Interviewer: What surface does this binder cover?

Designer: A patch of strands and loops on an oxidoreductase from Micrococcaceae. The structures and binding effects are all computed, and none has been checked by experiment.

Interviewer: The target sequence, possibly one domain of the enzyme, is: MGTHCTGRQQPATSAPRPYLHPIRSLGGATVTEAAPADHPHHLGLSIAFSDVNGTNFWGGSTFTAASGPVLLANHGTQVPQGWKSTADGEADGGTGSESGAVSWRSHSGGELAVEQRHLEYFAHPEPGTWSLSLSSVIRPAAGVEQLEVSSSAVKGRAGAGYGGIFWRFPQGSADPLVLSDAGSGADAAHGSRSPWLAVSLRIDGAPVSVVLAQDPERPLPWFIRAEGYLGAGPAVAWSEPARAGHNTPLRLGLHAVIHDGAVQTPARALELLQQHPRLSRPGQTDRTS

The starting design, an 83-residue minibinder, is: MTEEERKTESEQEGEIDASDESEEETREKIRELAKYFAKLHFEYVGVEDITDDDFTLEITRTPNDDPEYPGEKVFIVGRLKDR

What does the binder mutation Y36F do?

Designer: Y36, in the binder's second helix, rests on target A73 and hydrogen-bonds to the backbone of target H75. Phenylalanine is predicted to destabilize the complex greatly, leaving no reliable binding pose. Only the hydroxyl is removed, which suggests that its hydrogen bond matters.

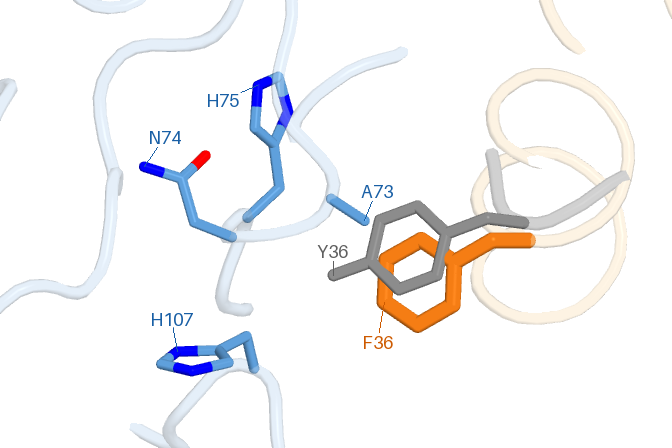
Y36F is overlaid on the earlier pose, with the old side chain gray, the new one orange, and target A73, N74, H75 and H107 blue. In every panel, a dashed line is a polar contact in that particular model; the description keeps to bonds found in a majority of the models.

Interviewer: And Y36M?

Designer: This replaces the same tyrosine against target A73 and H75. The predicted destabilization relative to the start is again large, and the binder cannot be placed with confidence. Methionine is hydrophobic and flexible but, like phenylalanine, probably cannot replace the hydrogen bond.

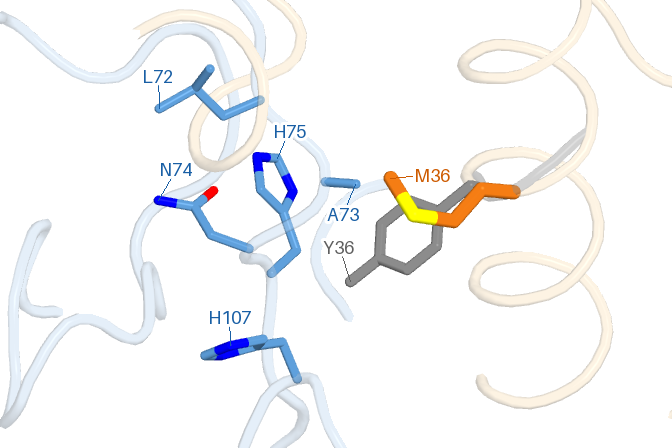
Y36M is overlaid on the earlier pose beside target L72, A73 and H75.

Interviewer: What about F37Y, next door?

Designer: Binder F37 lies against target L71 and H75. Tyrosine is predicted to destabilize the complex severely, and no dependable pose emerges. A hydroxyl is costly to bury without a partner, which may be the difficulty here.

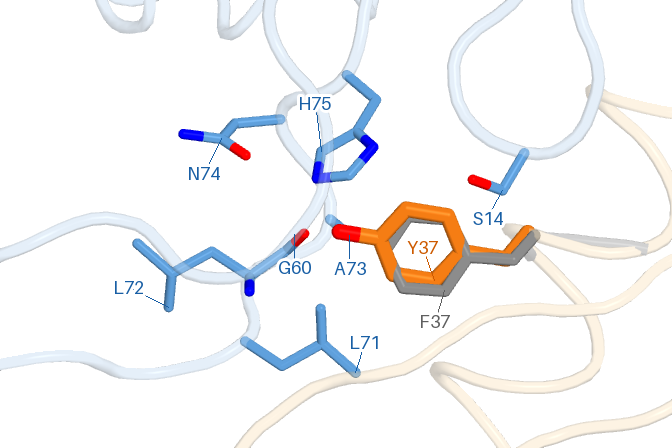
F37Y is overlaid on the earlier pose near target S14, G60, L71 and H75.

Interviewer: How does Y69H fare?

Designer: Y69, in a binder loop, sits against target F63, S67, G68 and P69. Histidine is expected to destabilize the complex sharply, with the binder's placement uncertain. Its smaller, more polar ring may cover this largely nonpolar patch poorly.

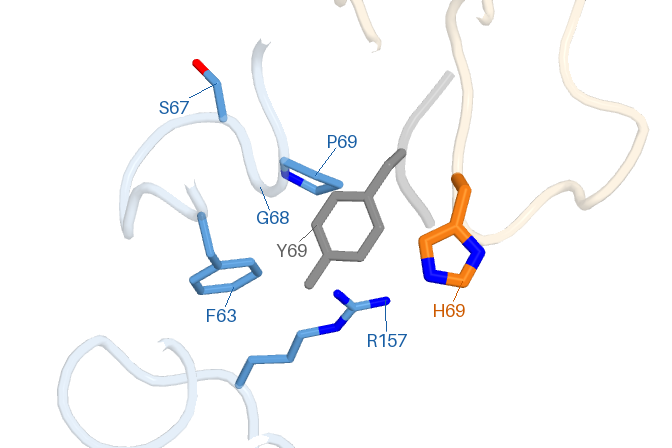
Y69H is overlaid on the earlier pose beside target F63, S67, G68 and P69.

Interviewer: What happens with F37Q and H41Y together?

Designer: Both are in the second helix, where F37 contacts target L71 and H75, while H41 touches target T13 and hydrogen-bonds to its backbone. The pair is predicted to destabilize the complex greatly, with no trustworthy pose. Glutamine gives up an aromatic surface and tyrosine adds bulk, so either could be responsible.

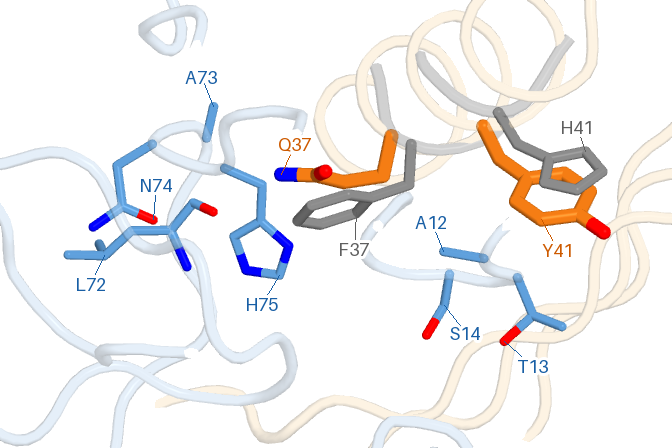
F37Q and H41Y are overlaid on the earlier pose near target T13, S14, A73 and H75.

Interviewer: And E11Q with E21L?

Designer: E11, in the binder's first strand, only grazes target S14 and P40, and E21, in a loop, has no consistent target contact. This variant is predicted to destabilize the complex heavily, so the start remains the running best. There is no reliable pose, and the original contacts do not explain the loss.

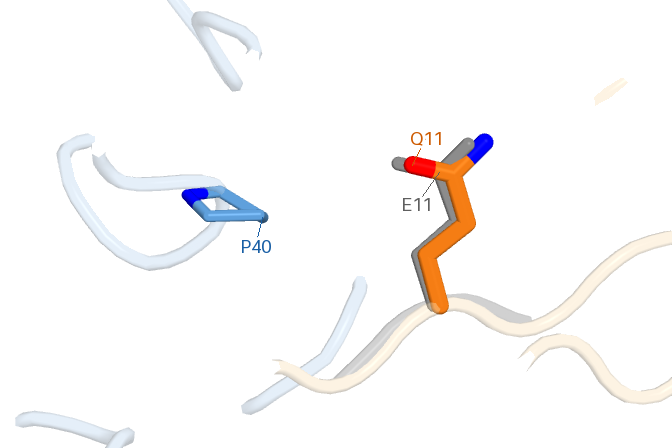
E11Q is overlaid on the earlier pose beside target P40.

Interviewer: What about D17P with Y69F?

Designer: D17, in the first strand, touches and hydrogen-bonds to target S67, while Y69 covers target F63 and S67 through P69. Together the mutations are predicted to stabilize the complex greatly, and both carry forward into the new running best.

P17 rests on target S67 and V70, and F69 keeps target F63, G68 and P69. Elsewhere, binder L33 gains contact with target L71, and binder Y44 gains a hydrogen bond to the backbone of target Q78. Binder H41 loses its packing and hydrogen bond with target T13. Less polar side chains may suit this patch, and proline may steady the binder's backbone, but neither mutation can be credited alone.

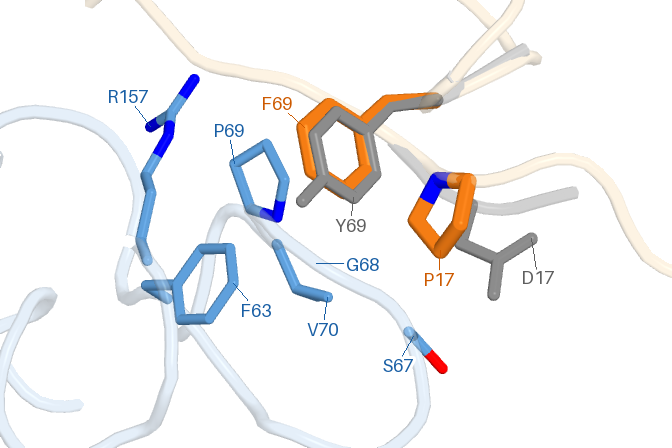
D17P and Y69F are shown with target F63, S67, G68, P69 and V70.

Interviewer: What does P17N do from there?

Designer: It removes the proline lying on target S67 and V70. Compared with the running best, it is predicted to destabilize the complex strongly, and the pose becomes uncertain. Proline's nonpolar ring or rigidity probably matters here, although this does not reveal how much it contributes relative to the original aspartate.

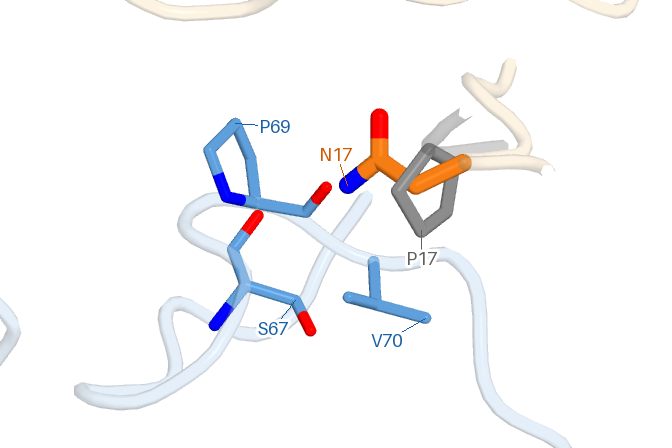
P17N is overlaid on the earlier pose beside target S67, P69 and V70.

Interviewer: How about R6T?

Designer: R6, in the binder's first helix, hydrogen-bonds to target Q10 and Y19 and leans on T13. A large destabilization is predicted, without a dependable pose. Threonine is probably too short to reach the partners that arginine spans.

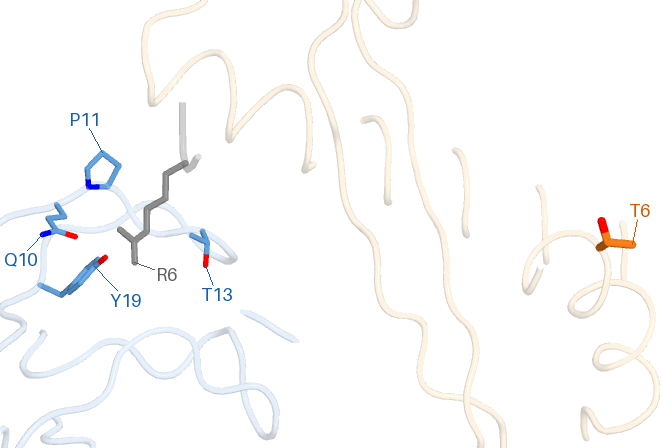
R6T is overlaid on the earlier pose near target Q10, P11, T13 and Y19.

Interviewer: And V45L?

Designer: V45, in the second helix, touches target P11. Leucine is predicted to destabilize the complex severely, leaving the binder's position unresolved. Both residues are hydrophobic, so leucine's extra length or different branching may fit poorly.

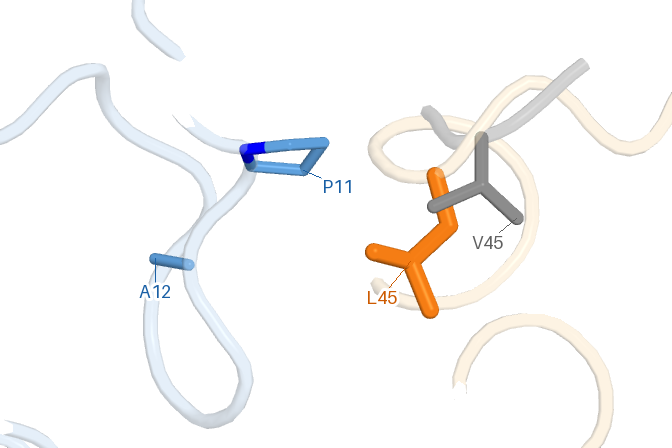
V45L is overlaid on the earlier pose beside target P11 and A12.

Interviewer: What happens with E9T?

Designer: E9 lies in the first strand and makes no lasting contact with the target. Threonine is predicted to stabilize the complex, so E9T joins D17P and Y69F in the running best. T9 has no lasting contact either, and binder Q12 stops packing against target L71. Threonine generally favors strands and might support the binder's fold, but the contacts do not explain the gain.

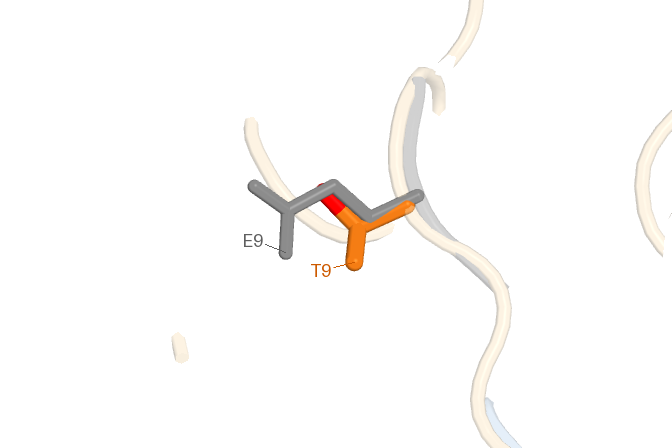
E9T is shown with no target residue close enough to draw.

Interviewer: What about Q12R with H41Q?

Designer: In the running best, Q12 on the first strand hydrogen-bonds to the backbones of target S14 and G60, while H41 just brushes target T13. Predicted stability is essentially unchanged, and neither mutation is kept.

R12 hydrogen-bonds to the target backbone at T13 and rests on S14, while Q41 bonds to it at A12 and rests on T13. Binder T9 and E11 also gain contact with target T13, including a hydrogen bond from E11. These new interactions may simply offset those given up.

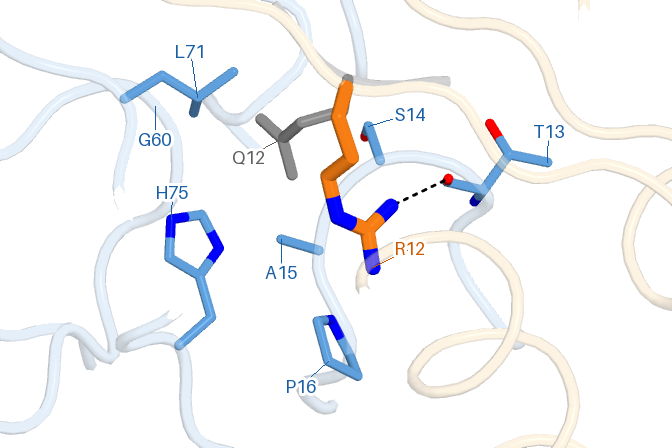
Q12R is shown with target T13, S14, G60, L71 and H75.

Interviewer: How do Y36I and F69T fare together?

Designer: Y36 contacts target A73 and bonds to the H75 backbone, and F69 now lies on target F63, S67, G68 and P69. Replacing both is predicted to destabilize the complex greatly, with no credible pose. Losing two rings and a hydrogen bond is a plausible cause, consistent with the other variants at these positions, but the effects cannot be separated.

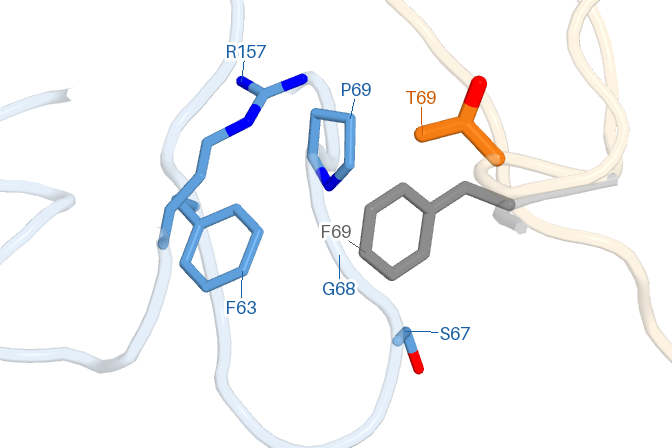
F69T is overlaid on the earlier pose beside target F63, S67, G68 and P69.

Interviewer: And Q12D?

Designer: This replaces the glutamine that bonds to the target backbone at S14 and G60. Aspartate is expected to destabilize the complex sharply, and the binder has no reliable placement. It is shorter, negatively charged and lacks the side-chain hydrogen-bond donors of glutamine and arginine, any of which could matter.

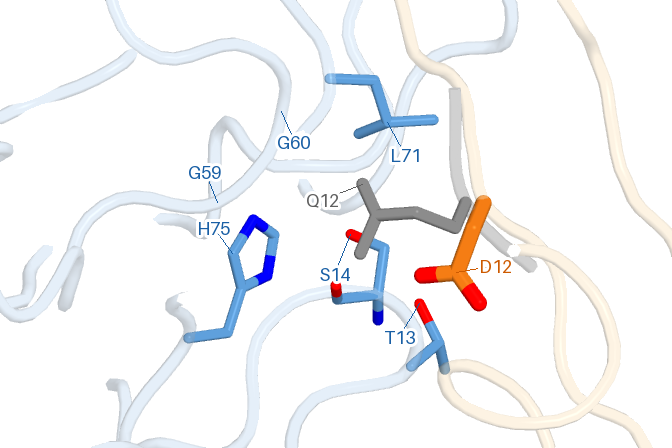
Q12D is overlaid on the earlier pose near target T13, S14, G59 and G60.

Interviewer: Which design comes out best overall?

Designer: The variant carrying E9T, D17P and Y69F, which together are predicted to stabilize the complex greatly relative to the start. Its interface is modeled with confidence, and its sequence is: MTEEERKTTSEQEGEIPASDESEEETREKIRELAKYFAKLHFEYVGVEDITDDDFTLEITRTPNDDPEFPGEKVFIVGRLKDR

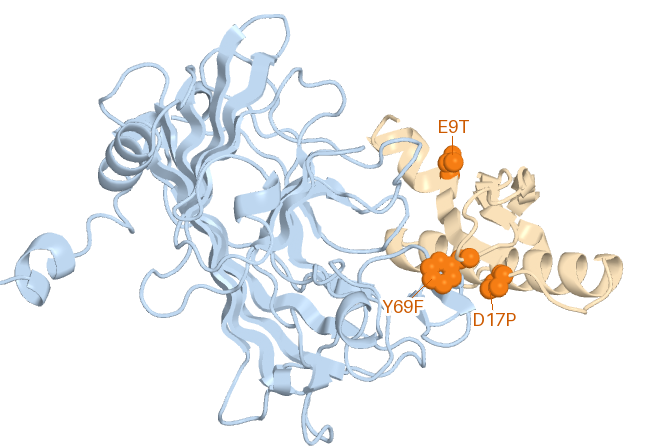
The whole final complex is shown with the target pale blue, the binder pale orange, and side chains that differ from the start as orange spheres.

Interviewer: So what does this target want from a binder?

Designer: The predictions favor an interface carried mainly by a strand, a helix and a loop. On the first strand, they favor a long hydrogen-bond donor at position 12 and proline at 17, against target S67 and V70. Between them, binder E13 touches target P40, and binder E15 bonds to target S61 and pairs backbone to backbone with target L71. Threonine is preferred to glutamate at position 9, despite making no steady contact.

On the second helix, they favor tyrosine at 36 for its bond to the target H75 backbone, phenylalanine at 37 against target L71 and H75, and valine over leucine at 45. Binder L33, L40 and Y44 extend this face, though no variant tests them. In the loop, position 69 favors a large aromatic ring over target F63 and P69.

The predictions argue against shortening R6 to threonine, putting aspartate at 12 or asparagine at 17, and using smaller polar residues at 69. They also treat each aromatic hydroxyl differently, favoring one at 36, where it appears to have a backbone partner, and disfavoring one at 37.